# Side-chain replacements in a minibinder against ribonuclease VapC

The target was ribonuclease VapC from unclassified Betaproteobacteria.

Target sequence: MATTVERALNRHRLVALDTSVLIYYLEASPTFGKAANAVLRAVARARVAAIASELVLLELLVAPLRKQLQDAADEIELTLTHFPNLTLAPITRSVLLRAAEIRARYELRTPDAIMLATAVESGATLAITNDKTWQKVNECEILLLRDVQA

Starting binder: DEEDEEEEGESLAELYQAHKRRLLGLFHRLRRAGDSSSEELDSLADEVLADAKSVFNENFSPEEAQRMFAKFSKRMHSIKDFLIRKLRRQ

Folding the sequences together gives this model.
Amino acid sequence: MATTVERALNRHRLVALDTSVLIYYLEASPTFGKAANAVLRAVARARVAAIASELVLLELLVAPLRKQLQDAADEIELTLTHFPNLTLAPITRSVLLRAAEIRARYELRTPDAIMLATAVESGATLAITNDKTWQKVNECEILLLRDVQA
Amino acid sequence: DEEDEEEEGESLAELYQAHKRRLLGLFHRLRRAGDSSSEELDSLADEVLADAKSVFNENFSPEEAQRMFAKFSKRMHSIKDFLIRKLRRQ
């Protein structure tokens, strides 16, 4: 079901972002870049606060570093670290223990479980992704980026 | 009020991106040159703040311009400090 950014985010004060949302935003993806941009603009304008695991830095930096594109890697790190109203949450022991419970219960991959555990531990009530397997999770509401109408 | 808040946020975001790119560009040049000095980043940050102050004063009321500038200044100093730390590690 398609929905506007305002409608999807209206009920939430803190949302968690999957790495894919950040990828689509940073790359201006032709398929989901507009939806990702709408989400990040709402965050930048303080219409909602956002949280992402620091793990997203690991996931986002591998490709530019592998290609020896240090300038691109620096830009990604700077952009995410200083993005308005976005917090990059550390991976604490508490997060790891909850991620283990989530992974055991829903059979999610370790990165996904860490991101969802971060959302839960941070009190985020919505997690935004384009990975349908997250919809199995009951600890918070899941929004697929494909369902967001810019 | 909501329209004013949205326009203020959008203007800050656009100006933030433009000046962030200037600071990052200088940082990359300093890194490639092996220069770990903070003087040029400090100087550019001062220039960025002056440019932003001028833009805000020309386009907004004195109270709005002051509020926007304080917010912008805090963020630009944070970016500058971040880049200086990274420069010193290299």
């Amino acid at each position: 079901m398609a929905t506007t950014v305002e409608r999807a985010l209206n009920r939430h004060r803190l949302v968690a972002l999957d790495t894919s949302v950040l990828i689509y935003y940073l790359e201006a993806s032709p398929t989901f870049g507009k939806a990702a941009n709408a989400v990040l603009r709402a965050v930048a304008r303080a219409r909602v606060a956002a949280i992402a695991s620091e793990l997203v830095l690991l996931e986002l930096l591998v490709a530019p570093l592998r290609k020896q594109l240090q300038d691109a890697a620096d830009e990604i790190e700077l952009t995410l670290t200083h993005f308005p109203n976005l917090t990059l949450a550390p991976i604490t022991r508490s997060v790891l223990l909850r991620a283990a419970e989530i992974r055991a219960r829903y059979e999610l991959r370790t990165p996904d479980a860490i991101m969802l555990a971060t959302a839960v531990e941070s009190g985020a009530t919505l997690a935004i992704t384009n990975d349908k397997t997250w919809q199995k999770v009951n600890e918070c509401e899941i929004l697929l980026l494909r369902d967001v109408q810019a | 009020d909501e329209e004013d808040e949205e326009e203020e946020g959008e203007s800050l975001a656009e100006l933030y991106q433009a000046h962030k790119r200037r600071l990052l560009g200088l940082f990359h040049r300093l890194r490639r040159a092996g220069d770990s000095s903070s003087e040029e980043l400090d100087s550019l940050a001062d220039e960025v703040l002056a440019d932003a102050k001028s833009v805000f004063n020309e386009n907004f009321s004195p109270e709005e311009a002051q509020r926007m500038f304080a917010k912008f200044s805090k963020r630009m100093h944070s970016i500058k400090d971040f880049l200086i730390r990274k420069l010193r590690r290299q």

All structures and outcomes here came from computational predictions judged at the binding interface, not from measurements.

## Trial 1: K74T

K74T against the starting design, the first incumbent, was a tie in predicted binding. Neither lysine nor threonine at this helix 3 position kept a steady contact with the target, which probably explained the indifference. Lys74 stayed.

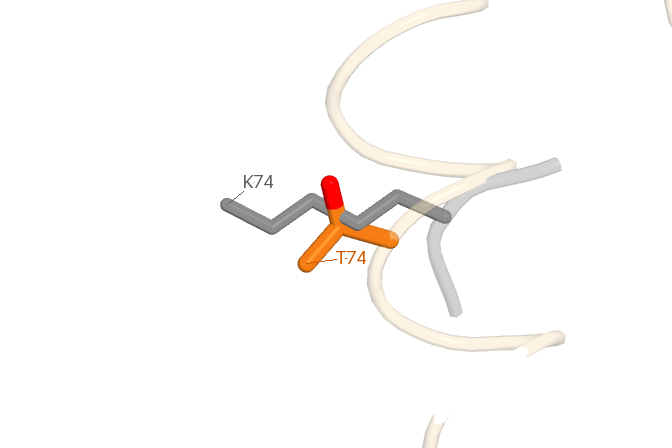
K74T, with the old side chain gray and the new one orange; target residues, blue in close-ups, are too distant to appear here. These views use one predicted model apiece and draw its polar contacts as dashes; only those that persist from model to model count as bonds in the text.

## Trial 2: I79E and K86Y

With I79E and K86Y, the binder was predicted to bind less strongly. On helix 3, Ile79 had rested against target Leu78 and His82, while Lys86 had formed a salt bridge with target Glu77. The variant could not be placed reliably and was dropped. Either a charge in a greasy contact or the loss of an ion pair could have hurt.

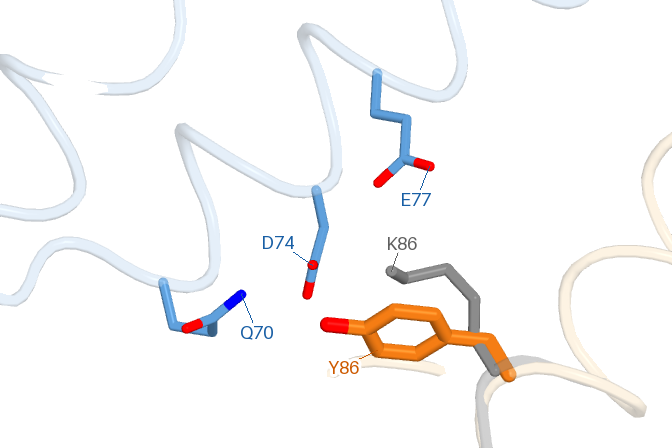
K86Y laid onto the incumbent's pose, near target Gln70, Asp74 and Glu77.

## Trial 3: L24N and I79L

The computed verdict on L24N with I79L was detrimental. Binder Leu24, on helix 1, had lain against target Glu75 and Leu78, sharing the latter with binder Ile79. Asparagine added polarity there and leucine moved a branch point, so both may have disturbed that packing, but the pose was too uncertain to tell.

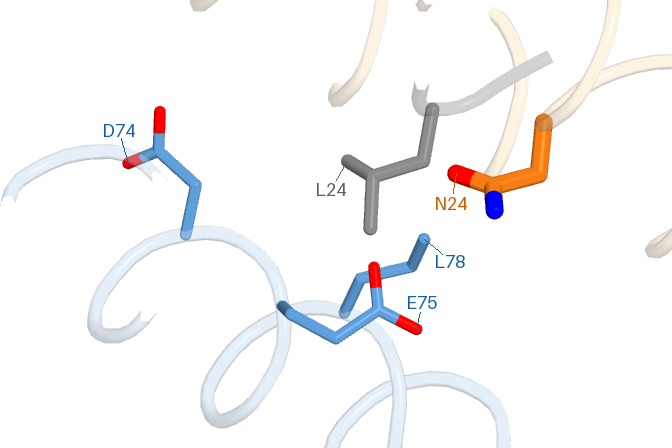
L24N beside target Asp74, Glu75 and Leu78.

## Trial 4: K20V and H28L

With K20V and H28L, modelled binding deteriorated versus the incumbent. On helix 1, Lys20 had touched target Leu78 and hydrogen-bonded to target Thr79, and His28 had leaned on target Asp71. No dependable arrangement emerged for the variant. Valine lacked lysine's reach and leucine lacked histidine's flat ring, and either loss might have mattered.

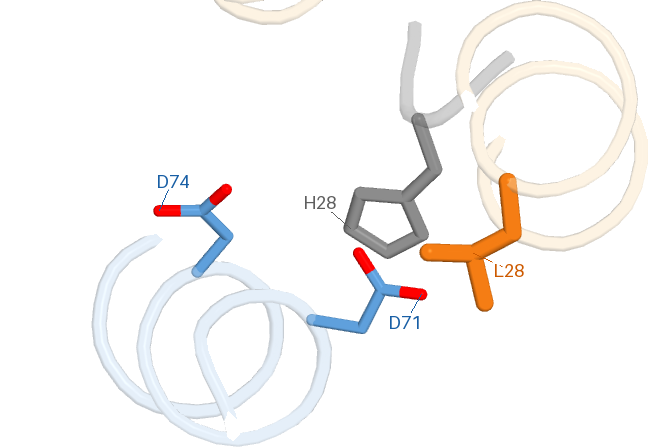
H28L near target Asp71 and Asp74.

## Trial 5: L24K and I79K

Engineering in L24K and I79K made the binder a looser predicted partner. Both original side chains had packed against target Leu78, and the lysine variant found no clear docking position. Although acidic target residues lay nearby, the likely lesson was that this patch preferred hydrocarbon to a complementary charge.

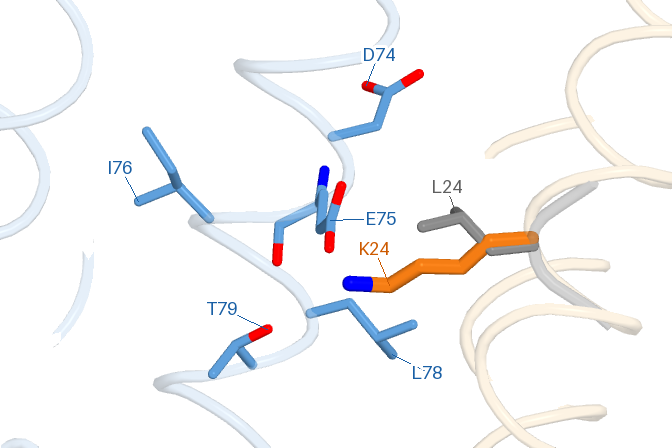
L24K laid onto the incumbent's pose, among target Asp74, Glu75, Ile76, Leu78 and Thr79.

## Trial 6: L24I

L24I versus the incumbent left the predicted advantage with the incumbent. Leucine's fit against target Glu75 and Leu78 gave way to an uncertain pose. Because isoleucine matched leucine in size and greasiness but branched closer to the backbone, this lone replacement suggested that shape or helix preference mattered too. The starting design remained in place.

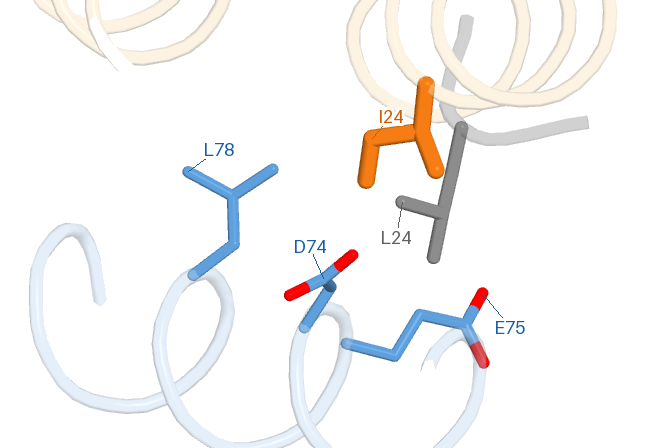
L24I next to target Asp74, Glu75 and Leu78.

## Trial 7: F72H and S78G

Edited by F72H and S78G, the binder was expected to bind far more strongly, and it became the incumbent. Both sat on helix 3. Position 72 had no steady target contact before or after, while Ser78's hydrogen bond to target His82 dwindled to a graze from glycine.

Elsewhere, binder Ala13 gained packing against target Ala44 and Arg45. Binder Lys20 and Leu24 came off target Leu78, and binder Arg31 left target Gln70. Trimming the serine may have let the helices settle differently, but neither replacement was tested alone.

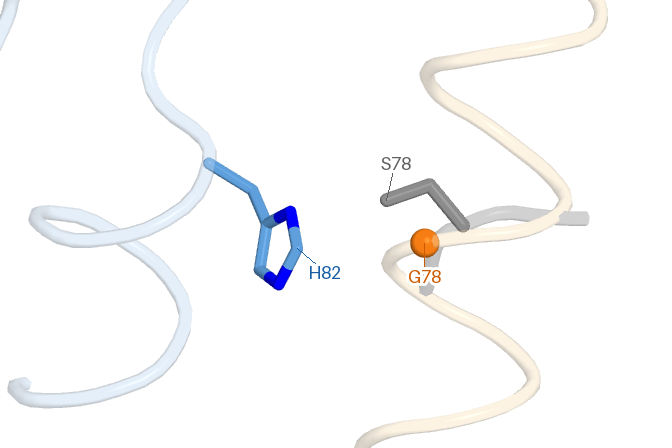
S78G beside target His82.

## Trial 8: Y16K and R31L

Y16K with R31L was computed to be strongly detrimental. On helix 1, Tyr16 had hydrogen-bonded to the backbone of target His82 and rested on target Pro84, while Arg31 had paired with target Asp71 and Asp74. The variant had no trustworthy pose, plausibly because it gave up an aromatic anchor and a well-matched charge at once.

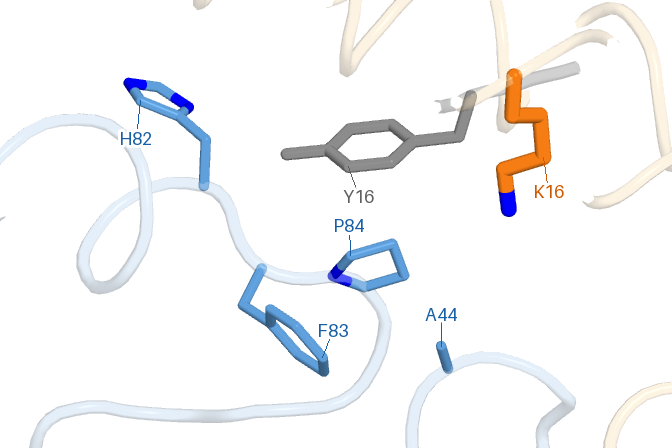
Y16K laid onto the incumbent's pose, near target Ala44, His82, Phe83 and Pro84.

## Trial 9: Y16L and R75L

Under Y16L and R75L, predicted binding deteriorated sharply. Arg75, on helix 3, had joined binder Tyr16 against target Pro84 and hydrogen-bonded to target Asn85. The new contacts could not be established, but leucine side chains could supply neither residue's hydrogen bond. Greasiness alone seemed insufficient for this target loop.

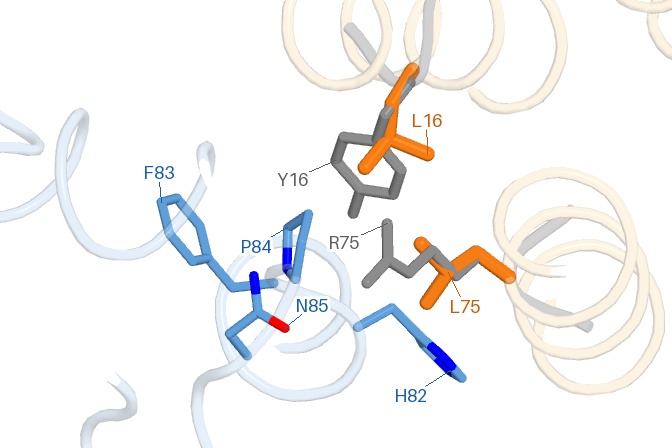
Y16L and R75L around target His82, Phe83, Pro84 and Asn85.

## Trial 10: H28F

With H28F built in, the target found the binder a tighter partner in the prediction, and the replacement was carried forward. Phenylalanine lay against target Asp71 just as histidine had, while binder Glu6 lost its salt bridge to target Arg47. A larger, less polar ring may have fitted better, though the contacts did not explain the gain.

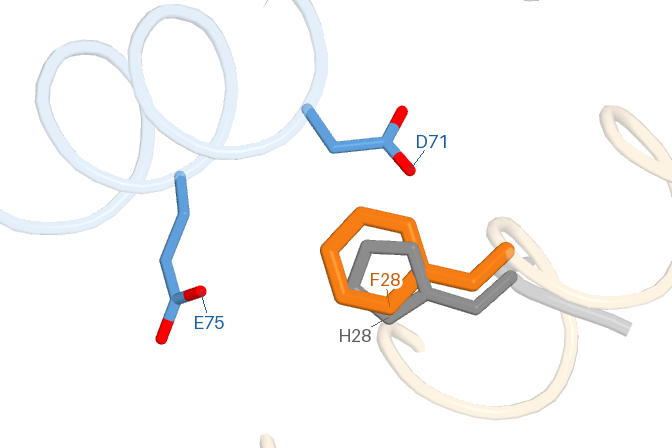
H28F near target Asp71 and Glu75.

## Trial 11: A13F and F82L

Between the incumbent and A13F with F82L, the modelled advantage went to the incumbent. On helix 1, Phe13 kept alanine's contact with target Ala44 but exchanged target Arg45 for Phe83 and Pro84. On helix 3, Leu82 still met target Leu78 but no longer reached Glu77.

Binder Glu6, Tyr16 and Lys20 also gained contacts, so extra touching was no guarantee of improvement. Bulk at position 13 or the missing ring at 82 may have spoiled the fit.

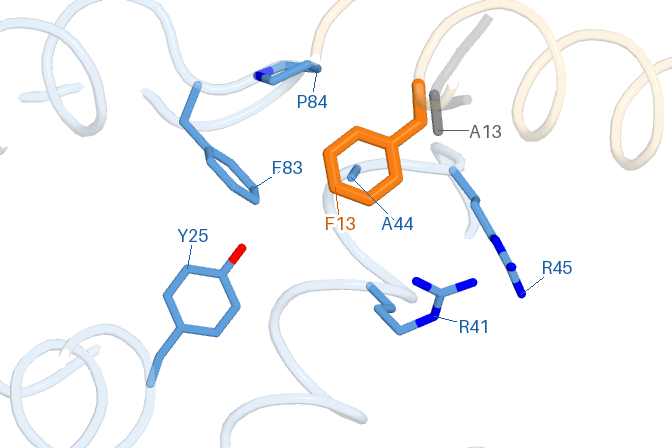
A13F among target Tyr25, Arg41, Ala44, Arg45, Phe83 and Pro84.

## Trial 12: Y16Q and I79V

Given Y16Q and I79V, the binder was predicted to bind much less strongly. Val79 preserved the packing against target Leu78 and His82, whereas Gln16 lost the backbone hydrogen bond and only brushed target Pro84. Binder Arg75 shifted from target Pro84 to His82, and binder Lys20 traded its bond to target Thr79 for contact with Leu78. A loosened hold on the loop was a plausible cause, without clearing the smaller valine.

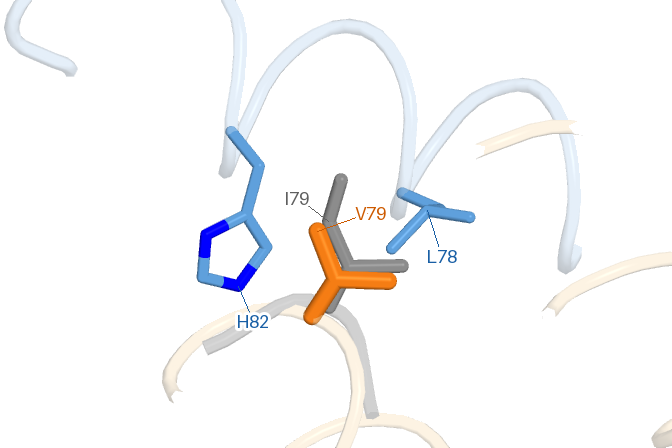
I79V beside target Leu78 and His82.

## Trial 13: Y16F and F28Y

The predicted verdict on Y16F with F28Y was heavily detrimental. In effect, a hydroxyl moved between two helix 1 rings. Phe16 packed against target His82 and Pro84 without the backbone hydrogen bond, while Tyr28 stayed on target Asp71 and added a hydrogen bond to target Glu75. The Tyr16 hydroxyl may have been valuable, the new one costly to strip of water, or both.

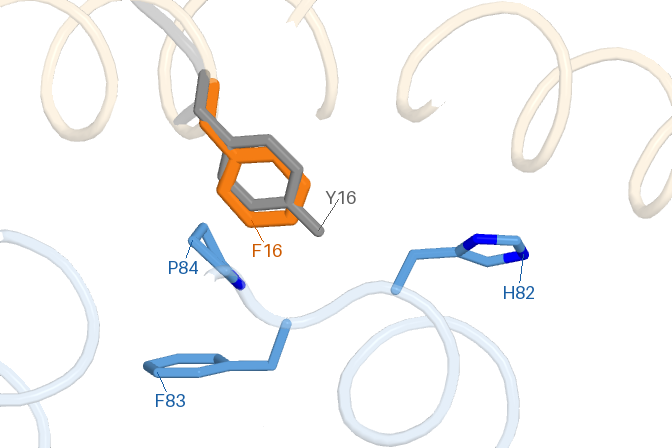
Y16F next to target His82, Phe83 and Pro84.

## Trial 14: G9E and K86H

With G9E and K86H, computed binding fell far below the incumbent's. On helix 1, Gly9 had only skimmed target Ala44 and Arg45, and Glu9 lay against Arg45 and Ala46. Binder Lys86 had formed salt bridges with target Asp74 and Glu77, but His86 managed only a hydrogen bond to Asp74. A shorter, mostly neutral side chain probably served that acidic patch poorly, although Glu9 could have contributed.

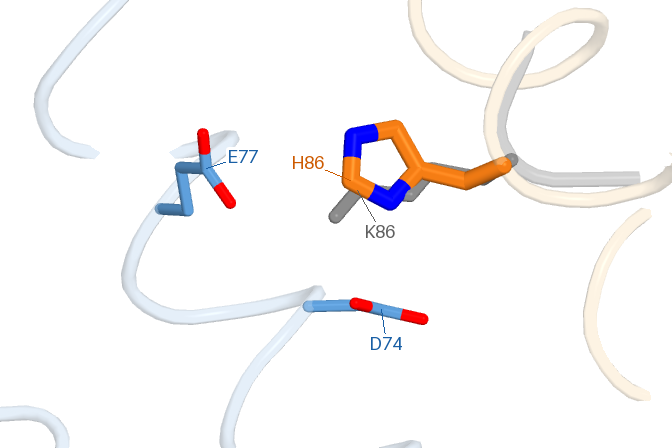
K86H near target Asp74 and Glu77.

## Trial 15: E10F and F28M

Introducing E10F and F28M gave the target a much looser predicted partner. Glu10, on helix 1, had lain against target Arg45, whereas Phe10 made no lasting contact, and binder Ala13 slipped off target Ala44. Met28 still touched target Asp71. Removing an acid beside target arginines, or swapping a rigid ring for a flexible chain, could have accounted for the drop.

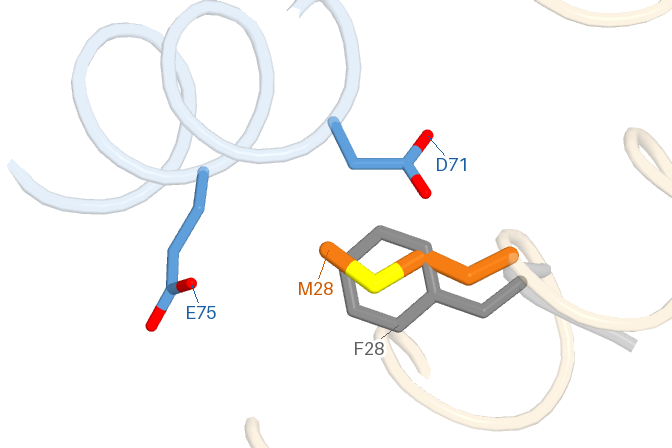
F28M beside target Asp71 and Glu75.

## Trial 16: G9N and Q17E

G9N with Q17E versus the incumbent gave the predicted advantage to the variant, and both helix 1 replacements were kept. Where glycine had made only glancing contact, Asn9 packed against target Arg45 and hydrogen-bonded to its backbone. Position 17 had no steady contact in either form, and binder Lys20 lost its bond to target Thr79. Asn9 offered the more direct explanation, but its effect was not isolated.

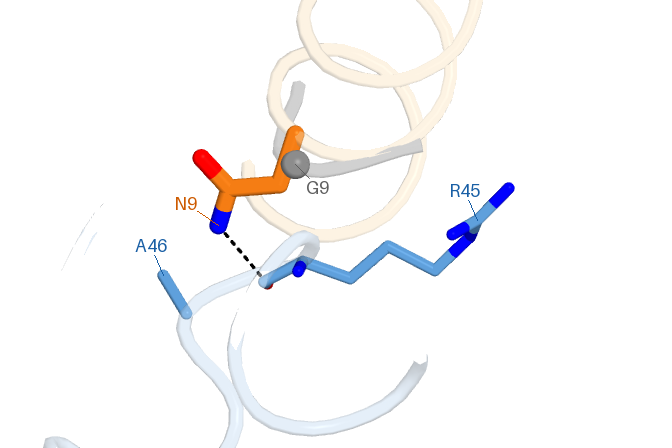
G9N near target Arg45 and Ala46.

## The resulting design

The best design carried G9N, Q17E, H28F, F72H and S78G. It had a confidently modelled interface and far better predicted binding than the start.

Final binder: DEEDEEEENESLAELYEAHKRRLLGLFFRLRRAGDSSSEELDSLADEVLADAKSVFNENFSPEEAQRMFAKHSKRMHGIKDFLIRKLRRQ

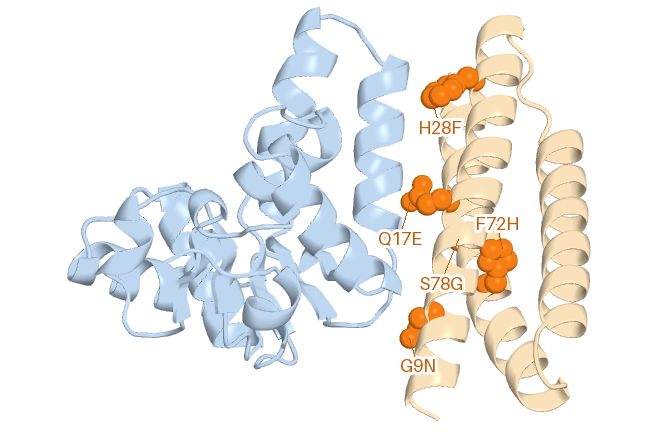
The final complex, with the target pale blue, the binder pale orange and side chains that differ from the start as orange spheres.

## What this target wanted from a binder

The predictions favored a hydrophobic center, with binder Leu24, Ile79 and Phe82 around target Leu78. Variants putting polar or charged residues at 24 or 79 lost ground, as did even isoleucine at 24. At the target's His82 to Pro84 loop, they favored binder Tyr16, offering a ring and a backbone-binding hydroxyl, alongside binder Arg75. Every variant lacking that tyrosine fared far worse, though each carried a second replacement.

Around the center, the predictions favored matched charges: binder Arg31 and Lys86 facing target Asp71, Asp74 and Glu77, and binder Glu10 facing target Arg41 and Arg45. Neutralizing those binder positions looked best avoided. The preferred design also had small residues at 13 and 78, asparagine at 9 and phenylalanine at 28, with only the phenylalanine's predicted benefit shown by a lone replacement.